Scientist: An aspartate on one of the target's helices stands out, because two loops of the starting nanobody converge on it. The target is a Burkholderia transcriptional regulator, or possibly one domain of it.

The target sequence is: MDLRTYLDAERGRLVKLASAISAHASDISAWANKKRPVPVPFGWPIERATSGSVTRIDLFPHDVIRDVWPELAQQKEIA

The starting nanobody is: QVQLQESGGGLVQAGGSLRLSCAVSGSILYINLMGWYRQAPGKQREFVASITSRGRIDYRDSVKGRFTISRDNAKNTVYLQMNSLKPEDTAVYYCNAYQAYGGAGGISYLYWGQGTQVTVSS

Predicted complex (target, then binder):
Amino acid sequence: MDLRTYLDAERGRLVKLASAISAHASDISAWANKKRPVPVPFGWPIERATSGSVTRIDLFPHDVIRDVWPELAQQKEIA
Amino acid sequence: QVQLQESGGGLVQAGGSLRLSCAVSGSILYINLMGWYRQAPGKQREFVASITSRGRIDYRDSVKGRFTISRDNAKNTVYLQMNSLKPEDTAVYYCNAYQAYGGAGGISYLYWGQGTQVTVSS
């Protein structure tokens, strides 16, 4: 699911995610509202902290996935 | 085996500049993502800047316009040019490198350097 949908599904998720990935809540809100892109290094921390609910594929365009995580681009094509 | 070594740290007055370098040594493999992080005493390590092999750059908001990350793929080296330094930039700076399908057994690795101290006095 996208980041905005994840945060809206339950009260307090924004604060919990901010603590878990060592980011400011205002930055996470800006990423979720697509005002600024998610920095690439936060991809895996967000996926891990959300237990896979928000994946790196949900967070980044395909060209970033191919550049940084080619194993994920291959898995998507095979599946 | 891959090793990262930071250099260029030191003591500088506020408003000054430093240039950090992080050299990757060992098995020469494709490095998908390199970045800089920092940790001040009593604080959690925080993201500073990152650059992908195709040149996508991301910065922490508080350093935008003051810090510049760059990468020399031929030398497997990443740089952090730090201008207009402030006392709050005082920290140990770490570089890291993410390598997909690298290393023995074709698995992905995340490597960290040992860190370099940056101290900004007023």

Colleague: Every structure and outcome here is a model's prediction, not an experimental result. Numbering runs sequentially along each chain, with no antibody scheme. That aspartate is target D67, met by binder loops CDR1 and CDR2. CDR3 lies along target V68 to E71, while binder framework residue F47 covers target P39, P41 and F42.

Scientist: The first round is Y98→V. Binder Y98 rests against target V68 and W69 and hydrogen-bonds to E71. True or false: the variant is predicted to bind less tightly than its parent, the best design so far.

Colleague: True, far less tightly, so the parent stays. No reliable binding pose emerges. Valine probably cannot span the ring's contacts, and it has no hydroxyl.

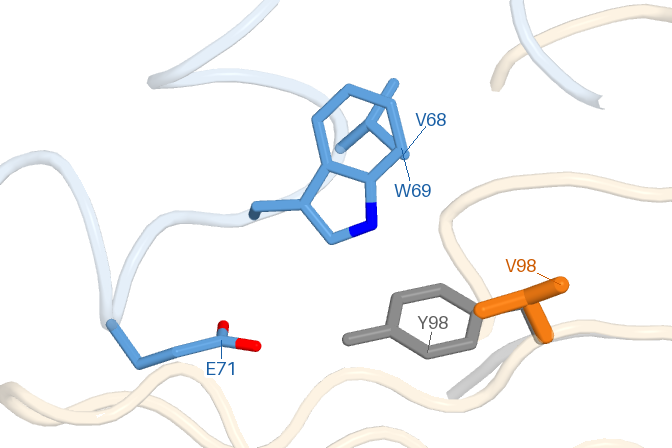
Y98→V is overlaid on the parent's pose beside target V68, W69 and E71, with the old side chain gray, the new one orange and target residues blue. Only one of the repeated predictions is pictured each time, with dashes for its possible hydrogen bonds; the description keeps to bonds found in a majority of the models.

Scientist: Binder Y101 touches target P70 and E71 and hydrogen-bonds to the E71 backbone. How does Y101→P compare with the parent in predicted affinity?

Colleague: It outperforms the parent and replaces it. Proline keeps only the packing against E71, and binder T52 and S53 lose hydrogen bonds to target D67. The contacts don't explain the gain, though proline may stiffen CDR3 in a useful shape.

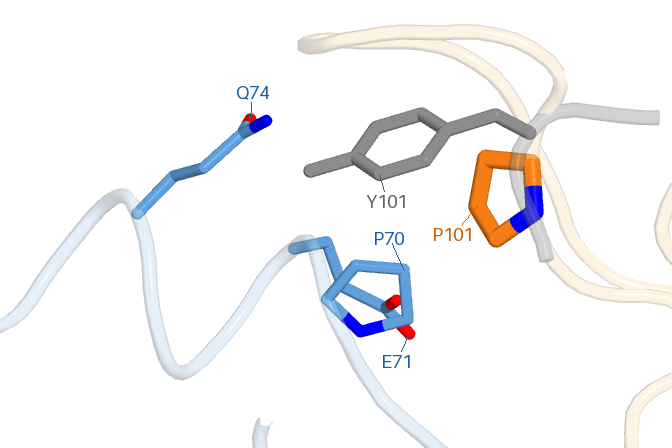
Y101→P is shown with target P70, E71 and Q74.

Scientist: In this parent, binder N32 in CDR1 sits against target V68 and hydrogen-bonds to its backbone. Would N32→Y help or hurt?

Colleague: It is predicted to hurt badly and is dropped. The binder cannot be placed with confidence. The large ring may fit poorly where a small amide approaches the target's backbone.

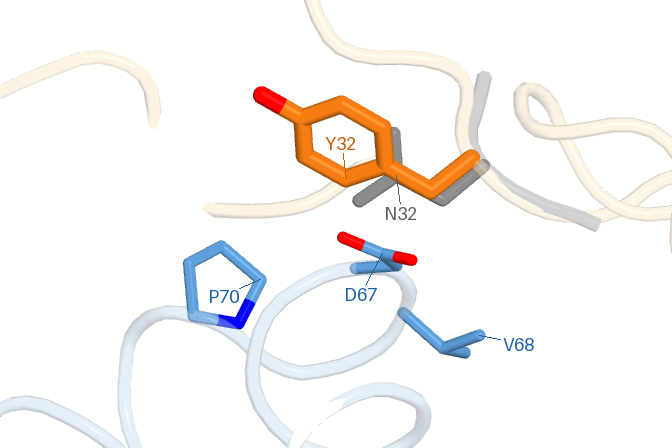
N32→Y is shown with target D67, V68 and P70.

Scientist: The next round pairs Y30→N in CDR1 with G102→S in CDR3. Neither original residue touches the target steadily. Would this be a step backward?

Colleague: No, a predicted step forward, and both carry into the new parent. Neither new residue makes steady contact. Binder L33 gains contact with target V68, and binder R60 loses its hydrogen bond to target H24. The benefit may be indirect, and neither mutation can be credited alone.

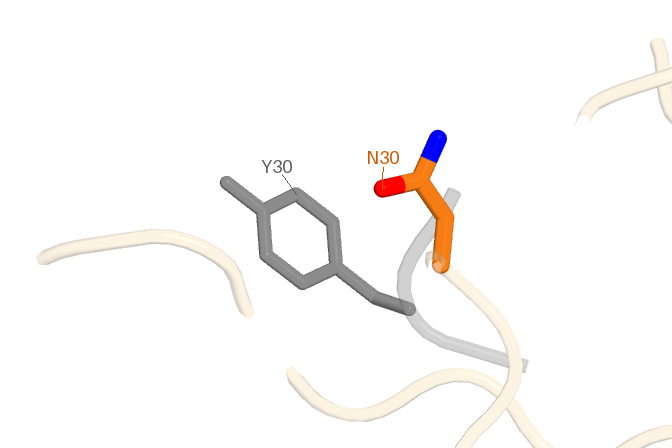
Y30→N is shown with no target residue near enough to draw.

Scientist: Binder R56 in CDR2 hydrogen-bonds to the backbone of target V38 and lies across V40 and V64. Should I prioritize R56→I?

Colleague: No, predicted binding falls, so keep the parent. Isoleucine touches target D63 and V64, and binder T52 gains packing against target D67. This position loses V38 and V40, suggesting that arginine's reach and polar tip matter.

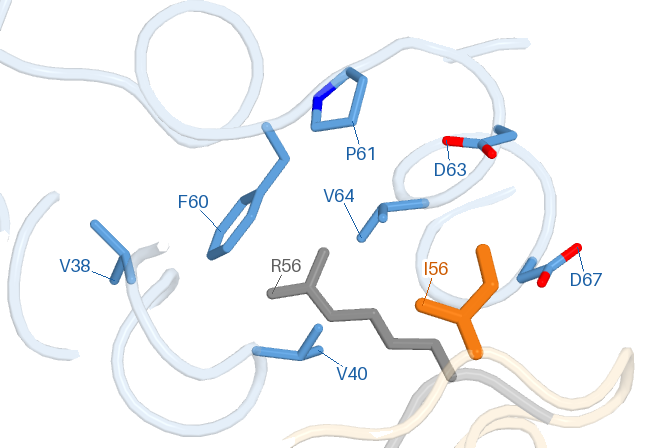
R56→I is shown with target residues including V38, V40, D63 and V64.

Scientist: Binder N32 now hydrogen-bonds to the backbone of target D67, still touching V68. True or false: N32→I weakens predicted binding.

Colleague: True, greatly, and it is discarded. There is no dependable pose. Isoleucine is near asparagine in size, so the missing amide may matter more than bulk.

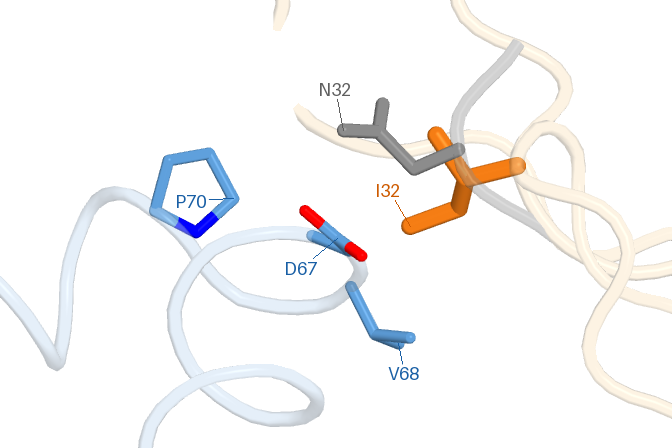
N32→I is shown with target D67, V68 and P70.

Scientist: Take N32→Y with R56→K, replacing the binder's amide at target D67 and V68 and its arginine at target V38, V40 and V64. How does the pair compare with the parent?

Colleague: Its predicted affinity falls short, so the parent stands. Tyrosine touches target V68 and P70, and lysine keeps V40 and V64, but both backbone hydrogen bonds vanish, a plausible cost. Binder A100 also leaves target P70. Tyrosine does have a pose this time, but the parent differs too, so that need not be lysine's doing.

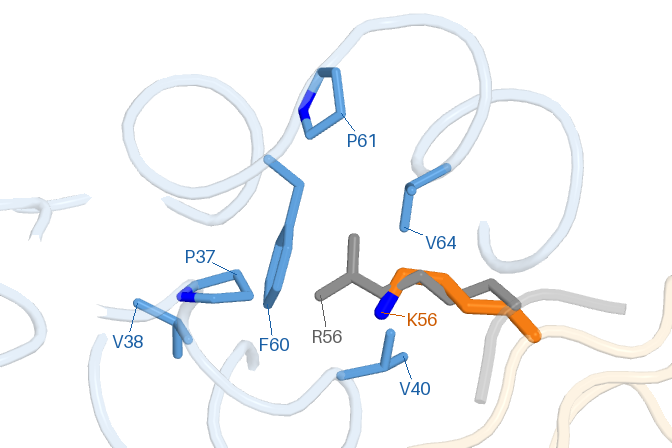
R56→K is shown with target residues including V38, V40 and V64.

Scientist: Binder D58 touches target P39 and hydrogen-bonds to the V40 backbone, while binder Y98 rests on target V68 and W69. Would D58→L with Y98→A help or hurt?

Colleague: Hurt, severely, by the prediction, and neither is kept. No trustworthy pose appears. Losing the ring could suffice, as Y98→V suggests, but leucine also cannot make aspartate's hydrogen bond, and this round doesn't separate the two.

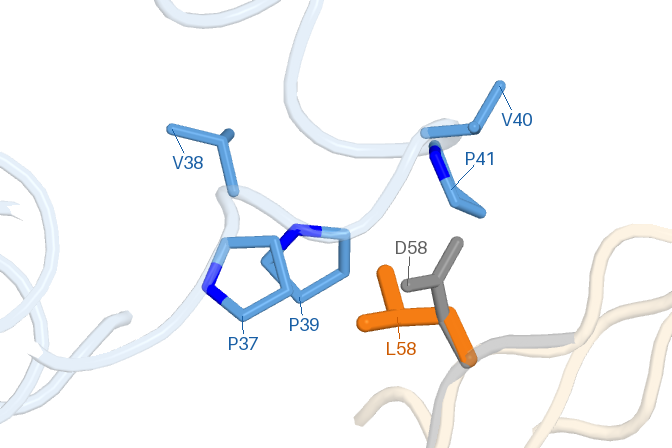
D58→L is overlaid on the parent's pose beside target P37 through P41.

Scientist: Binder A100 in CDR3 sits against target P70. Would A100→L be a step backward?

Colleague: Yes, predicted binding worsens sharply, so alanine stays. The binder's placement becomes uncertain. The space against the proline ring may hold a methyl group and little more.

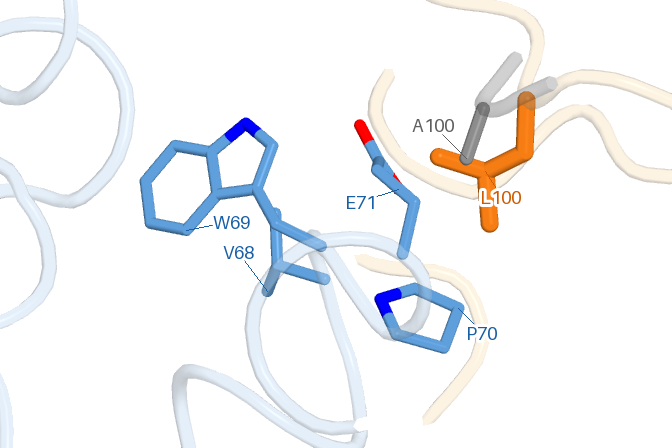
A100→L is shown with target V68, W69, P70 and E71.

Scientist: Return to binder R56, bonded to the target's V38 backbone and lying over V40 and V64. Should I prioritize R56→E?

Colleague: No, leave it out; expected binding falls steeply. No convincing pose remains. Like isoleucine, glutamate has no donor for a backbone carbonyl, and its charge may also be repelled by target D63 and D67.

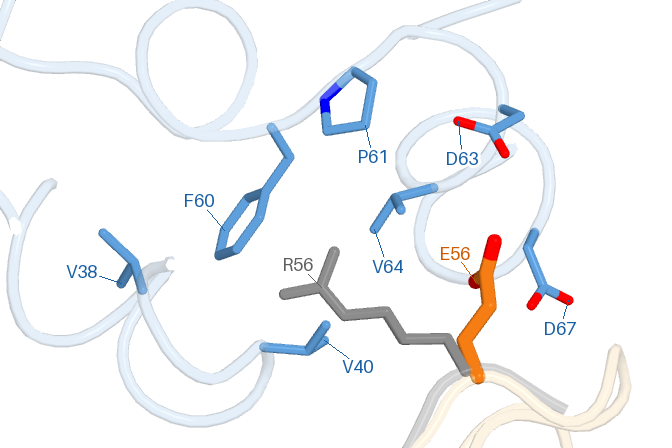
R56→E is overlaid on the parent's pose near target V38, V40, D63, V64 and D67.

Scientist: Binder S50 in CDR2 touches target P41. True or false: S50→E is expected to bind less tightly than the parent.

Colleague: True, and serine stays. Glutamate reaches target P39 and V40 and hydrogen-bonds to the V40 backbone, but the pose shifts. Binder N32, L33 and Q44 lose contacts with target V68, P41 and S22, respectively. Accommodating the longer side chain seems to cost more than it earns.

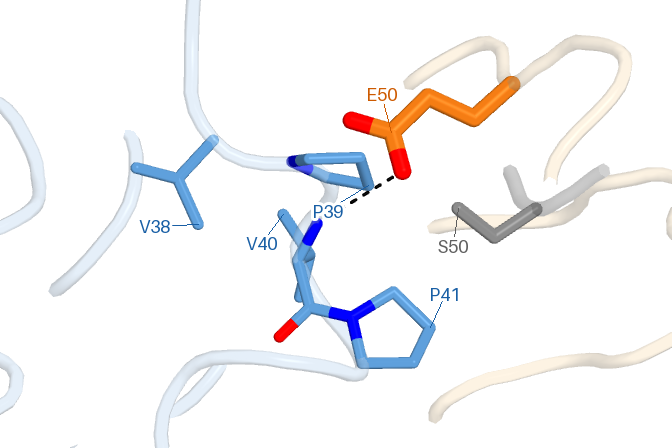
S50→E is shown with target V38, P39, V40 and P41.

Scientist: Binder T52 hydrogen-bonds to target D67 and touches V68. Binder R54 leans on D67 and bonds to it through its own backbone. How does T52→A with R54→K compare with the parent?

Colleague: It falls far short in predicted affinity and is dropped. Lysine preserves arginine's contacts, whereas alanine only grazes D67 and V68. That points toward the loss of threonine, although neither mutation is tested alone.

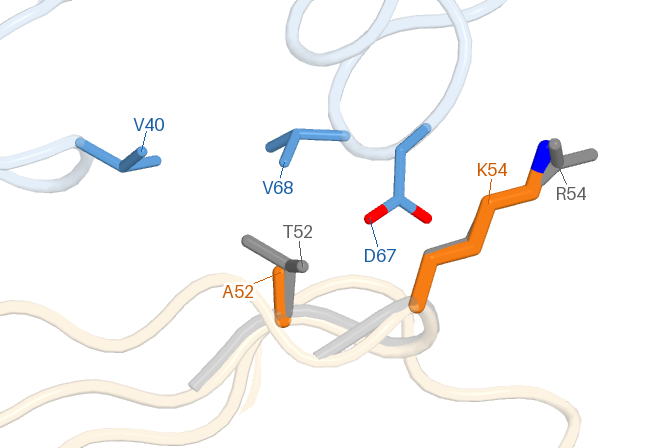
T52→A and R54→K are shown with target V40, D67 and V68.

Scientist: Between those positions, binder S53 also hydrogen-bonds to target D67. Would S53→R help or hurt?

Colleague: It is predicted to help, and this becomes the parent. Arginine bonds to the backbone of D67, while binder L33 loses contact with target V68. A long, positive hydrogen-bond donor plausibly suits this acidic stretch, though no salt bridge appears.

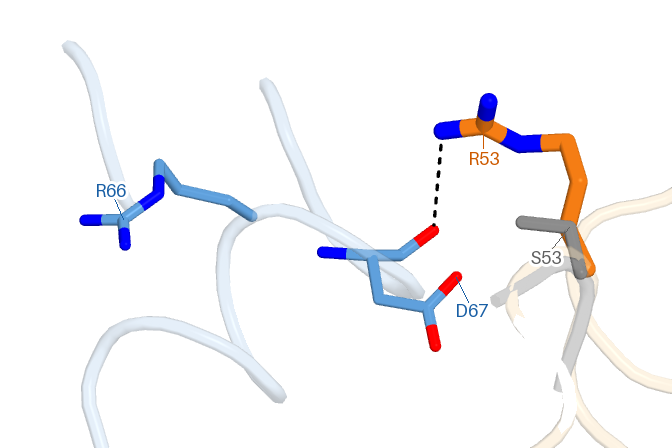
S53→R is shown with target R66 and D67.

Scientist: Binder L33 in CDR1 covers target V40 and P41, and binder A100 still meets target P70. Would L33→A with A100→L be a step backward?

Colleague: Yes, a large one in predicted binding, so neither carries forward. No reliable complex emerges. A100→L is already damaging alone in the earlier parent, so this says little about L33.

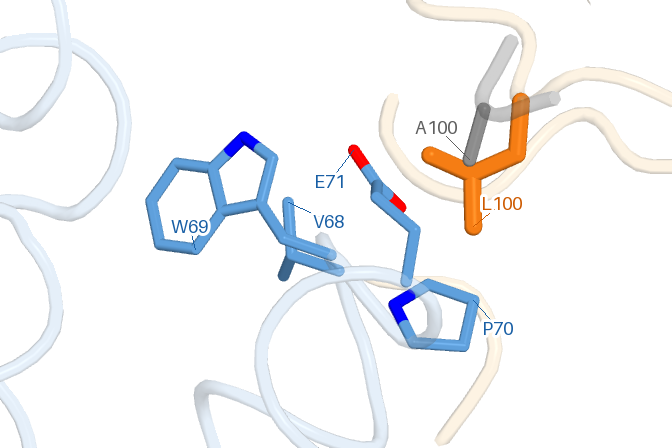
A100→L is overlaid on the parent's pose beside target V68 through E71.

Scientist: Binder N32 and D58 bond to the target's backbone at D67 and V40, and touch V68 and P39, respectively. Should I prioritize N32→M with D58→S?

Colleague: No, computed binding drops heavily, and the parent stays. Methionine touches target V68 and P70, and serine keeps P39, but both hydrogen bonds go. Binder R53 and R56 lose their bonds to the target's backbone too. A new salt bridge from R56 to target D63 apparently cannot make up for that network.

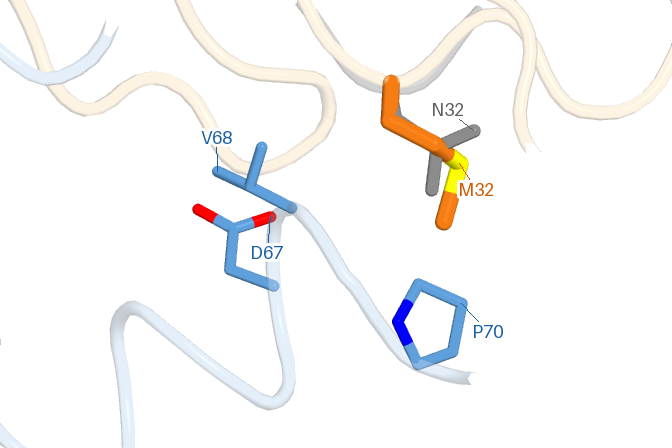
N32→M is shown with target D67, V68 and P70.

Scientist: S50→N puts an amide where the binder's serine meets target P41. True or false: predicted binding weakens.

Colleague: True, by a lot, so it is set aside. Asparagine still touches P41, but binder L33 loses that proline and binder T52 loses target V40. As with glutamate, a larger residue here seems to displace its neighbors.

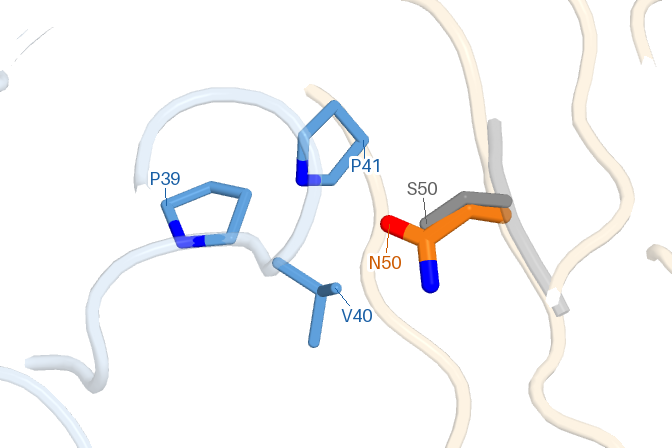
S50→N is shown with target P39, V40 and P41.

Scientist: Binder R53 bonds to the target's D67 backbone, and binder P101 rests against target E71. How does R53→N with P101→H compare with the parent?

Colleague: It falls short in predicted affinity and is not kept. Both new residues retain those contacts, but binder T52 loses target V40, and binder T52 and R54 lose hydrogen bonds to D67. CDR2 may sit less snugly, through either mutation or both.

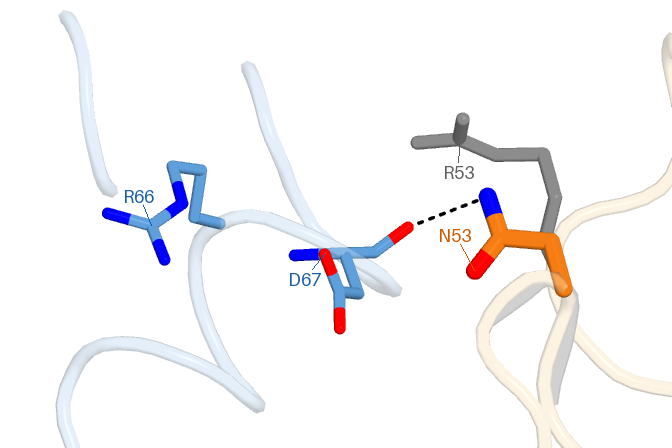
R53→N is shown with target R66 and D67.

Scientist: Which design comes out best overall?

Colleague: The one carrying Y30→N, S53→R, Y101→P and G102→S. It is predicted to bind far better than the start, with a confidently modelled interface.

Its sequence is: QVQLQESGGGLVQAGGSLRLSCAVSGSILNINLMGWYRQAPGKQREFVASITRRGRIDYRDSVKGRFTISRDNAKNTVYLQMNSLKPEDTAVYYCNAYQAPSGAGGISYLYWGQGTQVTVSS

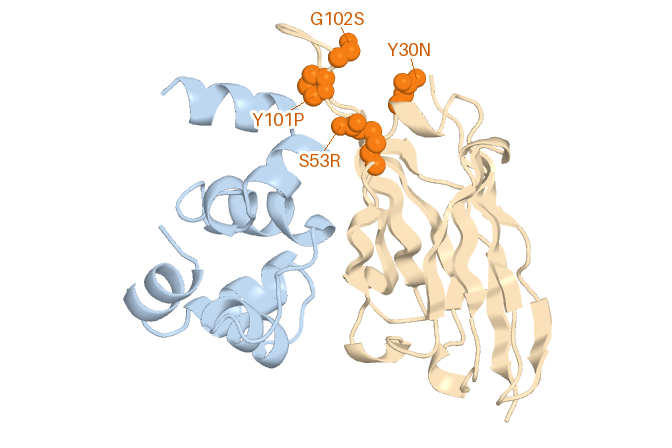
The final complex has the target pale blue and the binder pale orange, with side chains that differ from the start as orange spheres.

Scientist: What does this target want from a binder?

Colleague: The predictions favor hydrogen bonds to its exposed backbone, combined with close packing on its valines and prolines. Around target D67 and V68, they favor the binder's amide at N32, threonine at 52 and arginine at 53, supported by the backbone of R54. Along target V38 to P41, they favor the long donor R56 and probably the short acceptor D58, although D58 and T52 change only in paired mutations. Binder L33 and F47 provide hydrophobic cover there, with their individual importance untested.

In CDR3, the preference is for aromatic Y98 against target V68 and W69, and proline at 101 beside target E71. Binder S50 and A100, each facing a target proline, fare best left small. The predictions argue against enlarging those two, shrinking Y98, putting a hydrophobic residue at 32, or making position 56 short or acidic.